A flat, strand-rich binder has to solve a problem of mixed chemistry here: the target's surface sets greasy side chains beside lysines on its strands and a cluster of acids in a nearby loop. A good partner must bury oil against oil while placing each charge opposite its counterpart. The target is 8188_t:CDS:1, a protein from Mucoromycota, and the binder is a 63-residue minibinder. The structures and verdicts below are a prediction model's view of this interface; none of them is a laboratory measurement.

Target sequence: MSTTQNRLNPGVPFSEFSNPKAELITENALNALDIYCPQPLCQSFILRQNLGSWVEKPKGKHEELQPYWRLTEMMDFENIGFLKTVELTGIKYLICADCDFGPLGYHETNAPENEYFIAADFVRYKKKNDNSSD

Starting binder sequence: QNEIIKIMPIPEAPIIIDGKKVIQPAYLVVEKDKNGKKTYYLIDDDGIVLQYLGELEIPYKLQ

Folding the sequences together gives this model.
């Protein structure tokens, strides 16, 4: 029942895009490609194209900005797991629900808006199959 | 009784050291109890726990 057909097309890791801002972002500032789990033997479908907004966030103090796909609706994900921690409030880490790989990003729960961030450099990308032919 | 079911390398793991977020390599450990509850944490090369990440909530899968 999984998307095993997608395992035959492993997708392109972020590092193989020579110009990610030109290649991964639509004119509407959304993800241009479908997004998949980075684990080679998993490759579960994470997010359809045209749903996540490109944002750049620091990973730590004095670190260069890192790219994320921002979402505000949990239901936009095809597959995601949430980790609840007891020590720090306001963040739940995100993982692939099929293979447990993570953290893929995080969910901010105490912000004025529910926000989910997927690390753009941590996932694989595939163009949606062209099923619209005659 | 908890069982370690997976250990996976994470090249850029975010952890908290002295109140400061630090990005460093780590390994993700997944444990599972007899009831199937999964717990996730990061360790270093010596097996020392760097960061507790949490317990899996009911995962979301579009179907």
């Amino acid at each position: 029942m999984s998307t095993t057909q997608n395992r035959l097309n492993p997708g392109v890791p972020f590092s193989e895009f020579s110009n990610p801002k030109a290649e991964l972002i639509t004119e509407n500032a959304l993800n241009a490609l479908d997004i998949y789990c980075p684990q080679p033997l998993c490759q579960s479908f994470i997010l359809r194209q045209n749903l996540g907004s490109w944002v750049e966030k620091p990973k730590g103090k004095h670190e260069e900005l890192q790219p994320y796909w921002r979402l505000t609706e949990m239901m936009d994900f095809e597959n995601i797991g949430f980790l609840k921690t007891v020590e720090l409030t306001g963040i739940k880490y995100l993982i692939c629900a099929d293979c447990d790989f993570g953290p893929l990003g995080y969910h901010e729960t105490n912000a004025p808006e529910n926000e989910y961030f997927i690390a753009a450099d941590f996932v694989r990308y595939k163009k949606k199959n062209d099923n619209s032919s005659d | 009784q908890n069982e370690i079911i997976k250990i996976m390398p994470i090249p850029e793991a975010p952890i908290i050291i002295d109140g400061k977020k630090v990005i460093q390599p780590a390994y993700l450990v997944v444990e599972k109890d007899k009831n199937g509850k999964k717990t996730y944490y990061l360790i270093d090369d010596d097996g020392i726990v760097l960061q507790y990440l949490g317990e899996l909530e009911i995962p979301y899968k579009l179907q």

On the target, Met74, Met75, Phe77, Phe82 and Leu83 offer hydrophobic surface, Lys59, Lys84 and Lys92 bring positive charge, and Asp98 and Asp100 bring negative charge. The starting binder meets them mainly with its strands. Each variant is compared with the incumbent, the best design so far, which at first is the starting binder.

Problem: Ile58 lies in the binder's last strand, strand 7. What happens when an aromatic ring replaces its branched chain, in the mutation I58F?

Solution: I58F outperforms the starting design in silico and becomes the incumbent. Ile58 makes no steady contact with the target, whereas Phe58 packs against target Met74 and Phe82 and pairs backbone to backbone with Phe82. The larger, aromatic side chain probably reaches hydrophobic surface that isoleucine leaves uncovered.

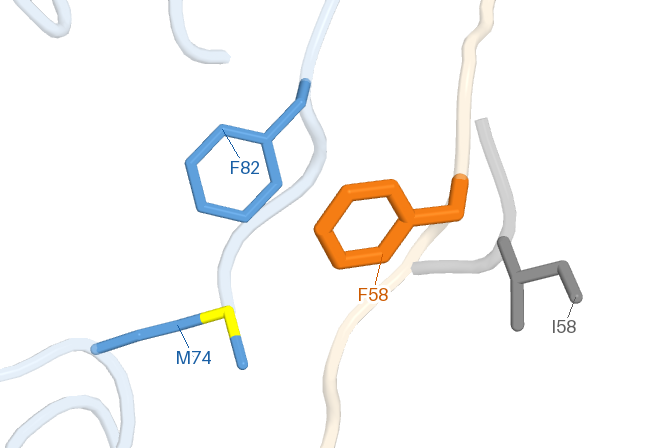
I58F beside target Met74 and Phe82, with the old side chain in gray, the new one in orange and the target in blue. Dashes in these pictures mark polar contacts in a single prediction; the discussion ignores those that don't recur across predictions.

Problem: Leu56 sits in the loop just before strand 7. Can a polar side chain take its place, as in L56N?

Solution: The calculation strongly disfavors L56N, so the incumbent stays. Leu56 rests on target Leu83, one hydrophobic side chain against another. With Asn56 the model no longer settles on a trustworthy placement of the binder, so its contacts can't be read. A likely reason is that polar asparagine is a poor partner for leucine.

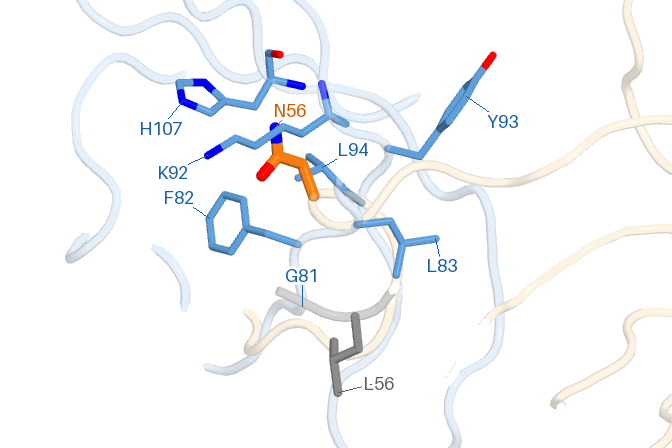
L56N laid onto the earlier design's pose, near target Leu83, Phe82 and Tyr93.

Problem: Leu28, in strand 4, faces the target's acidic loop. Does a larger side chain with a hydroxyl, L28Y, suit that spot?

Solution: L28Y is expected to be a much weaker binder, and the incumbent is kept. Leu28 touches target Phe101 and Gly102. Tyr28 touches those two plus Asp100 and Pro103, and its side chain hydrogen-bonds to the backbone of Asp100 and Gly102. Yet binder Lys6 loses its salt bridge to Asp100 and its hydrogen bond to the backbone of Cys99. The bulkier tyrosine may gain its contacts at the expense of that lysine.

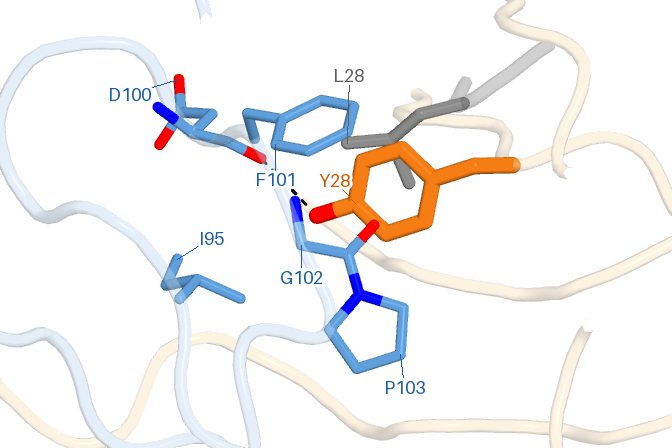
L28Y at the target loop containing Asp100, Phe101, Gly102 and Pro103.

Problem: Glu12 is in a loop and Ile15 in strand 2, both at the edge of the interface. What do a reversed charge and an added ring do together, in E12K plus I15F?

Solution: The pair is favored by the calculation and becomes the incumbent. The contacts don't show why: Glu12 only grazes target Phe122, Lys12 reaches nothing steadily, and neither Ile15 nor Phe15 has a lasting contact. Nearby, the backbone of binder Gly19 gains a hydrogen bond to target His62, while Pro14 lets go of Phe122. This variant can't say which mutation helps.

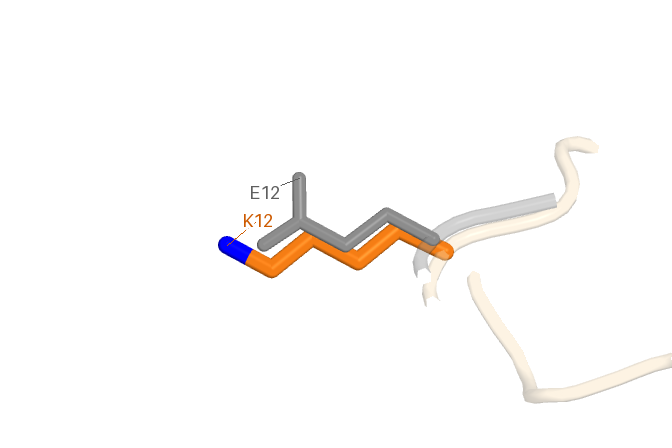
E12K in its binder loop, with no target residue close enough to be drawn.

Problem: Lys21 is in strand 3 and Tyr60 in strand 7. How does the binder fare with arginine at both, K21R plus Y60R?

Solution: This variant underperforms the incumbent in silico and is dropped. Arg21 keeps the hydrogen bond to target Gln66 and the salt bridge to Asp121, and adds contact with Lys59. Tyr60 changes more: it packs on Met74, Met75 and Phe77, while Arg60 only brushes residues such as Glu78 and Ile80 and loses the backbone pairing with Ile80. Swapping an aromatic ring for a charge probably costs hydrophobic contact, though the two mutations aren't separated.

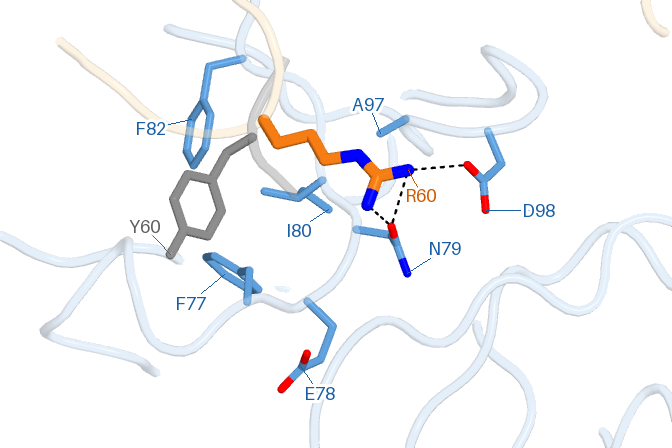
Y60R near target Phe77, Glu78, Ile80 and Phe82.

Problem: Lys21 can also be tested alone. Is a purely hydrophobic side chain, K21L, a good replacement?

Solution: K21L is disfavored by the calculation, leaving the incumbent in place. Lys21 contacts target Gln66, with a hydrogen bond, and forms a salt bridge with Asp121. Leu21 gives up both and packs only on Lys59. Binder Gln51 also loses its hydrogen bond to Tyr93, although Phe15 now touches that tyrosine. Leucine's narrower set of contacts may be part of the reason.

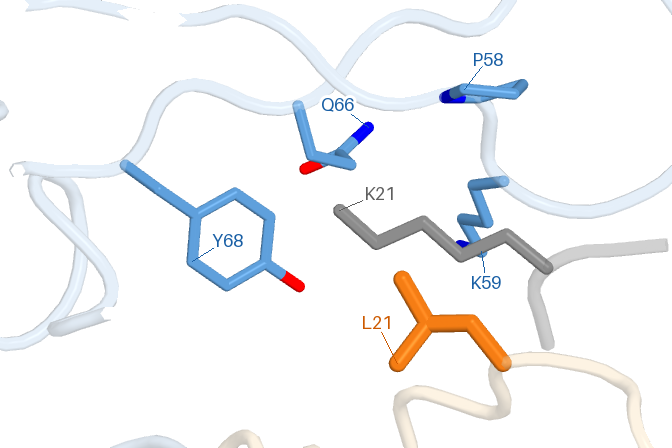
K21L with the old binder laid onto the new pose, near target Lys59, Gln66 and Tyr68.

Problem: Position 21 comes up once more, now with Met8 of strand 1. What do an acid and a rigid ring do there, as M8E plus K21P?

Solution: The double variant outperforms the incumbent in silico and replaces it. Met8 packs on target Asp100 and Phe101; Glu8 packs on Gln39 and Phe101 instead. Pro21 loses lysine's polar links but touches Lys57, Lys59, Gln66 and Tyr68, a broader footing than leucine finds. Pro14 also gains Ala119 and Phe122, and Phe15 gains Tyr93. That wider contact may help, but the two mutations' shares remain unknown.

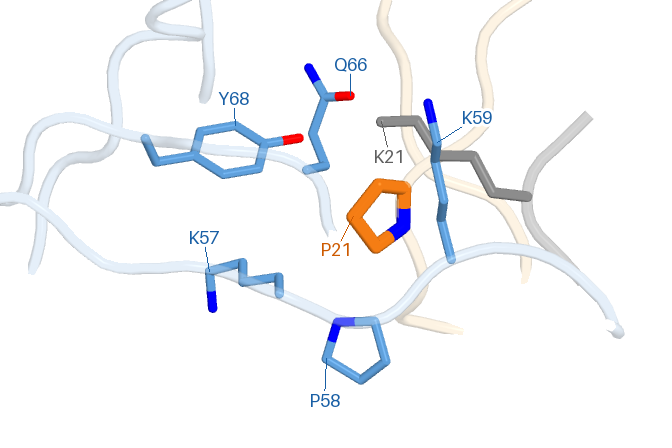
K21P with the old binder laid onto the new pose, near target Lys57, Lys59, Gln66 and Tyr68.

Problem: Glu8 in strand 1 and Pro14 in strand 2 are both at the interface. Would tyrosine and valine, E8Y plus P14V, serve better?

Solution: The variant is expected to be a weaker binder, and the incumbent holds. Tyr8 still packs on target Gln39 and Phe101 and even adds a hydrogen bond to the backbone of Cys99. Val14, however, only skims the surface where Pro14 packs on Ala119 and Phe122. The lost proline contact is a plausible cause, but the pair leaves it unproven.

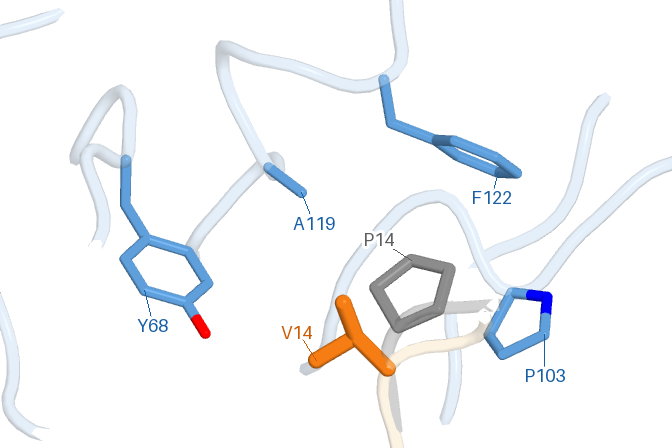
P14V near target Tyr68, Pro103, Ala119 and Phe122.

Problem: Lys6 is in strand 1, Tyr52 in strand 6. What follows from K6R, which keeps the charge, together with Y52I, which removes a ring?

Solution: Together they underperform in silico, so the incumbent remains. Arg6 keeps lysine's hydrogen bond to the backbone of target Cys99, adds one to that of Asp100 and packs on Phe101. Residue 52 merely grazes the target as either tyrosine or isoleucine. Elsewhere, Lys38 loses its packing on Asp100 and Leu28 its contact with Gly102. The direct contacts don't explain the result, nor do they say which mutation is to blame.

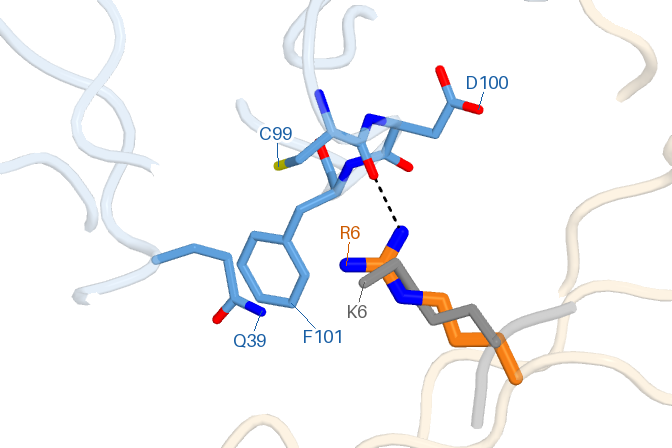
K6R near target Gln39, Cys99, Asp100 and Phe101.

Problem: Lys12 can be turned back into the original acid by itself. Does K12E matter in a loop at the margin?

Solution: K12E is strongly disfavored by the calculation, and Lys12 stays in the incumbent. Both side chains barely meet target Phe122, and Lys6 and Ile23 even gain contacts elsewhere, so the contacts leave the large drop unexplained. Still, this single mutation shows that the model prefers lysine to glutamate here in the current binder.

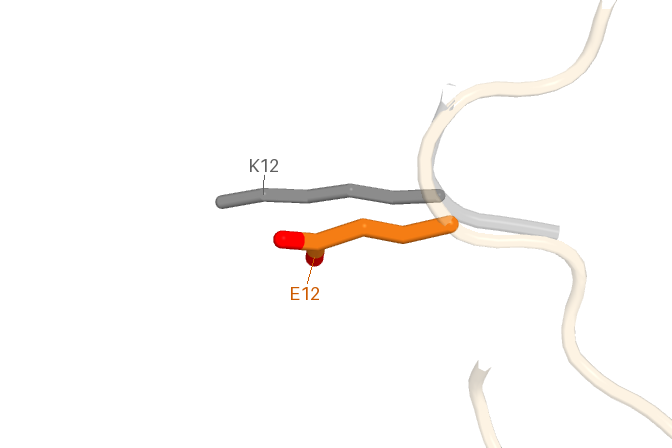
K12E in its binder loop, with no target residue close enough to be drawn.

Problem: Tyr60 in strand 7 can be shortened to a small polar residue. Is the hydroxyl of Y60T enough?

Solution: Y60T is expected to be a far weaker binder, and the incumbent is unchanged. Thr60 keeps the backbone pairing with target Ile80, adds a side-chain hydrogen bond to that residue's backbone and touches Phe82. What it loses is tyrosine's packing on Met74, Met75 and Phe77. The small side chain probably can't replace the ring's hydrophobic contact.

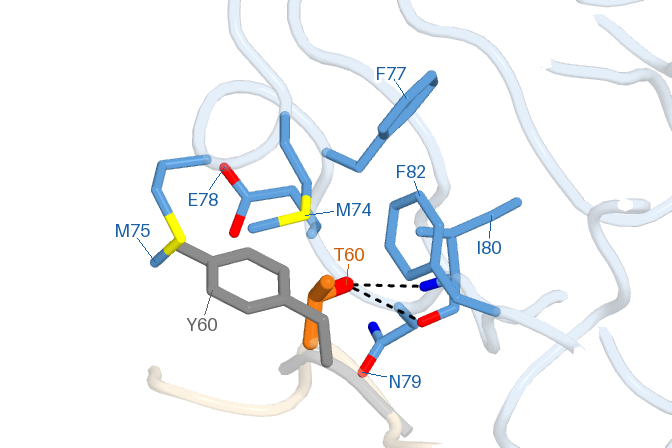
Y60T near target Met74, Met75, Phe77 and Ile80.

Problem: Leu53 is in strand 6 and Leu62 in the loop near the binder's end. How do a smaller and a larger hydrophobic residue perform there, as L53V plus L62F?

Solution: The pair falls far short of the incumbent in silico and isn't kept. Leu53 packs on target Tyr93 and Pro103; Val53 keeps Tyr93 but trades Pro103 for Leu83. Phe62 holds the same contacts with Glu78 as Leu62. Pro14, Phe15 and Pro21 each lose a contact as well. Valine's smaller size may contribute, but the mutations weren't tried separately.

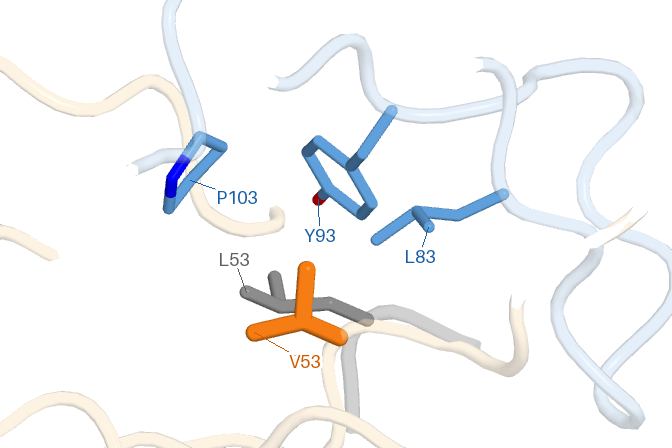
L53V near target Leu83, Tyr93 and Pro103.

Problem: Glu57 in strand 7 lies close to target lysines. What does reversing its charge do, in E57R?

Solution: E57R is heavily disfavored by the calculation, so Glu57 is retained. Glu57 forms a salt bridge with target Lys92, packs on Lys84 and pairs through its backbone with Phe82. Arg57 has no steady contact at all, and neighboring Glu55 loses its salt bridge with Lys84. Like charges facing each other are the probable reason.

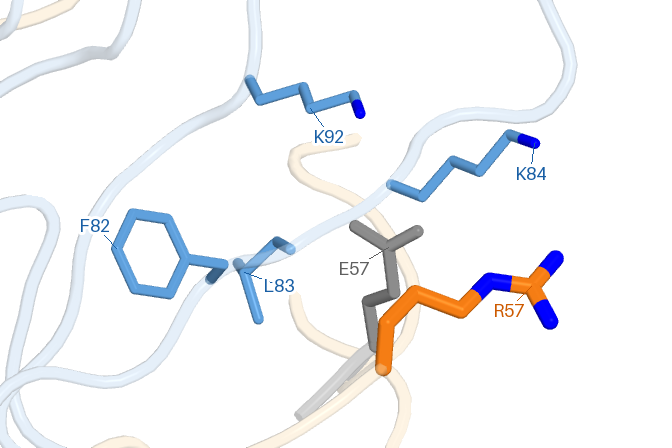
E57R near target Phe82, Lys84 and Lys92.

Problem: Phe58 in strand 7 is hydrophobic, and so is leucine. Is F58L an adequate substitute?

Solution: F58L markedly underperforms in silico, and the incumbent keeps its phenylalanine. Phe58 packs on target Met74 and Phe82 and pairs with Phe82's backbone; Leu58 only grazes Gly81 and Phe82. Glu55 also loses its salt bridge to Lys84. As with isoleucine earlier, the smaller aliphatic chain seems unable to cover what the aromatic ring covers.

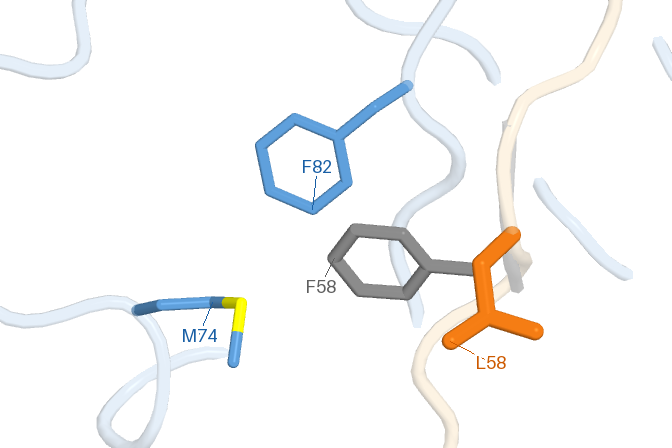
F58L near target Met74 and Phe82.

Problem: Ile16 in strand 2 sits among target strand residues. Can a bulkier ring, I16F, take over?

Solution: I16F is expected to be a weaker binder, and the incumbent stands. Phe16 keeps every contact of Ile16: packing on target Ile91, Tyr93 and Tyr106, and the backbone hydrogen bond to Tyr93. The only listed loss is Pro14's touch on Ala119. The contacts explain little, though phenylalanine's extra size may fit less well.

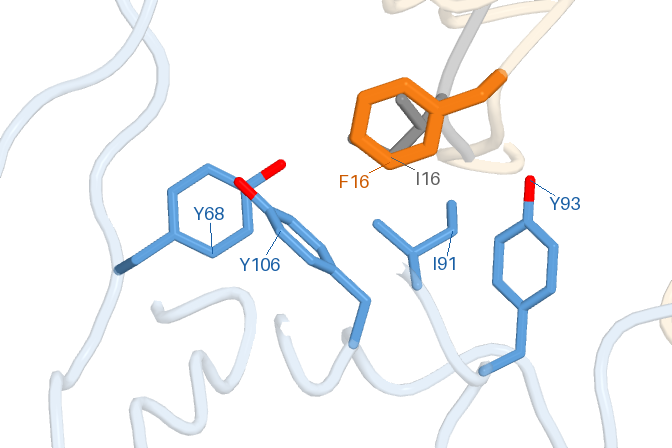
I16F near target Tyr68, Ile91, Tyr93 and Tyr106.

Problem: Ile23 is in strand 3 and Tyr40 in strand 5. How much do two modest changes matter, I23L plus Y40F?

Solution: The calculation puts this variant far behind the incumbent, which remains. Leu23 has no steady contact where Ile23 packs on target Gln66. Phe40 still packs on Leu83, Ile95 and Asp100 but lacks the hydroxyl and the hydrogen bond to Asp100. Phe15 and Ile16 also lose contact with Tyr93. The missing polar link is a reasonable suspect, but the pair doesn't isolate it.

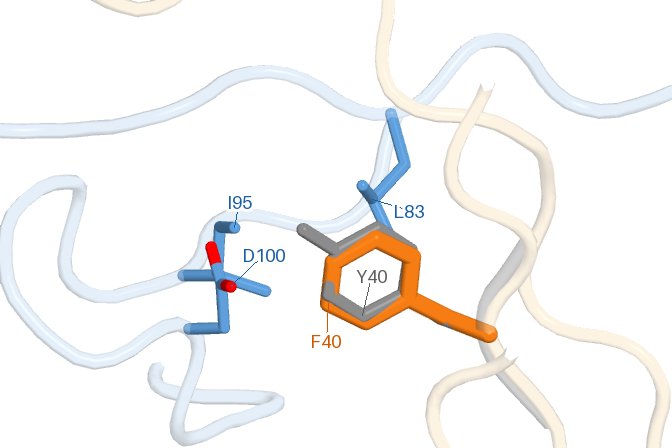
Y40F near target Leu83, Ile95 and Asp100.

Problem: Lys6 in strand 1 is next to the acidic loop. What if it becomes an acid itself, in K6D?

Solution: K6D is expected to be a much weaker binder, and Lys6 is kept. Lys6 packs on target Asp100 and hydrogen-bonds to the backbone of Cys99, while Asp6 barely meets Cys99. Lys38 loses its packing on Asp100 too. Placing a negative charge near Asp100 probably brings repulsion where lysine brings attraction.

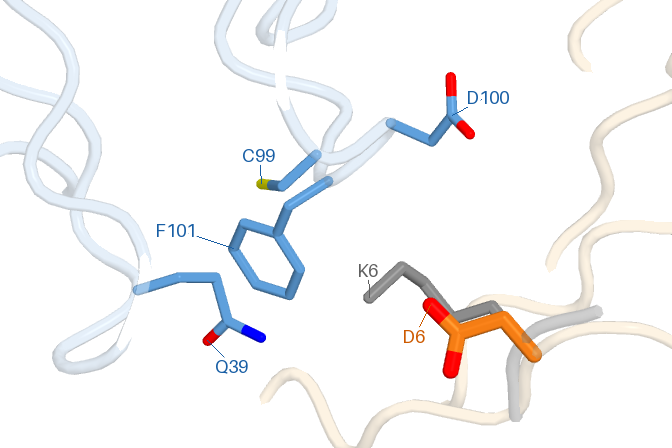
K6D near target Gln39, Cys99, Asp100 and Phe101.

Problem: Tyr60 in strand 7 can lose its hydroxyl and keep its ring. Does Y60F change anything?

Solution: Y60F is on a par with the incumbent in silico, so the incumbent isn't replaced. Phe60 preserves the packing on target Met74, Met75 and Phe77 and the backbone pairing with Ile80, and also packs on Ile80. The hydroxyl appears dispensable, which suggests that the aromatic ring does most of the work.

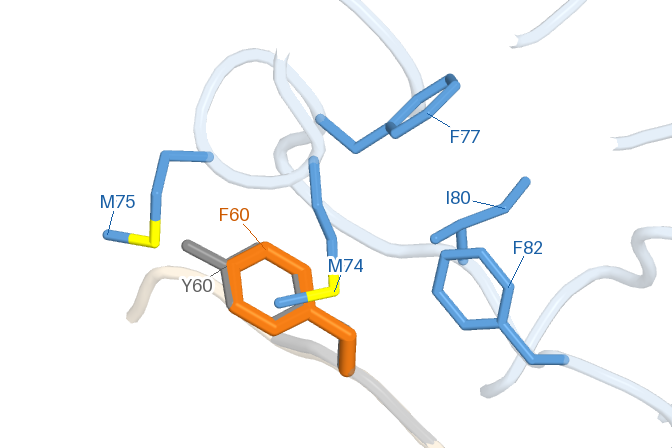
Y60F near target Met74, Met75, Phe77 and Ile80.

Problem: Lys38 is in strand 5 and Gln51 in strand 6. Can both give up their polar groups for K38Y plus Q51V?

Solution: The variant is strongly disfavored by the calculation, and the incumbent survives. Lys38 forms a salt bridge with target Asp100, but Tyr38 finds no steady contact. Gln51 hydrogen-bonds to Tyr93, which Val51 only grazes. Lys6 also lets go of Cys99 and Asp100. Losing a positive charge beside an acid is a likely cost, though the share of each mutation is unknown.

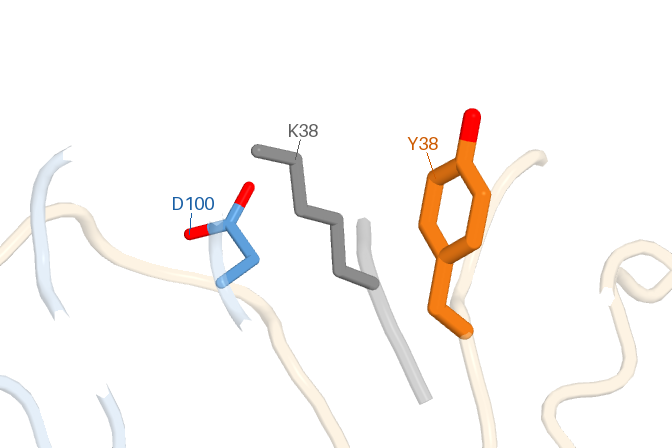
K38Y near target Asp100.

The best design overall is therefore the incumbent that arose from M8E plus K21P, built on I58F, E12K and I15F. It is expected to be a far stronger binder than the starting design, and the model is confident in its predicted interface.

Final binder sequence: QNEIIKIEPIPKAPFIIDGKPVIQPAYLVVEKDKNGKKTYYLIDDDGIVLQYLGELEFPYKLQ

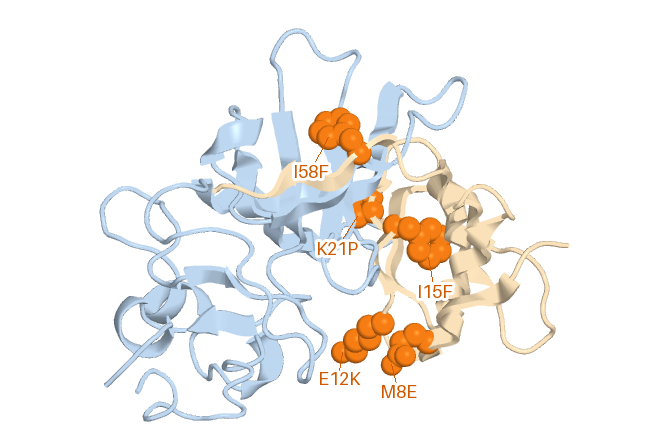
The whole final complex, with the target in pale blue, the binder in pale orange and the side chains that differ from the start as orange spheres.

What the predictions favor is a binder that matches each patch of this target in kind. Against Met74, Met75, Phe77 and Phe82, they favor aromatic rings at positions 58 and 60: phenylalanine beats both isoleucine and leucine at 58, while tyrosine and phenylalanine tie at 60 and threonine falls far behind. Leu56, facing Leu83, should stay hydrophobic rather than become asparagine.

Charge should oppose charge. Glu57 suits Lys84 and Lys92, and arginine there is best avoided. Lys6 suits the acidic loop around Asp100, and aspartate does not; arginine was tried only alongside another mutation. Lys38 and Tyr40 probably help hold Asp100 too, but each was tested only in a pair. Lysine is also preferred to glutamate at position 12, for reasons the contacts don't reveal.

Size needs care. Leu28 and Ile16 are better left alone than enlarged to tyrosine and phenylalanine, even when the new side chain keeps or adds contacts. At position 21, proline appears in the best design and leucine does worse than lysine, but proline's own share is unproven because it arrived with Glu8. Pro14, Gln51 and Leu53 look worth keeping, with the same caution about paired mutations. More contacts alone don't guarantee a better prediction; what they replace matters as well.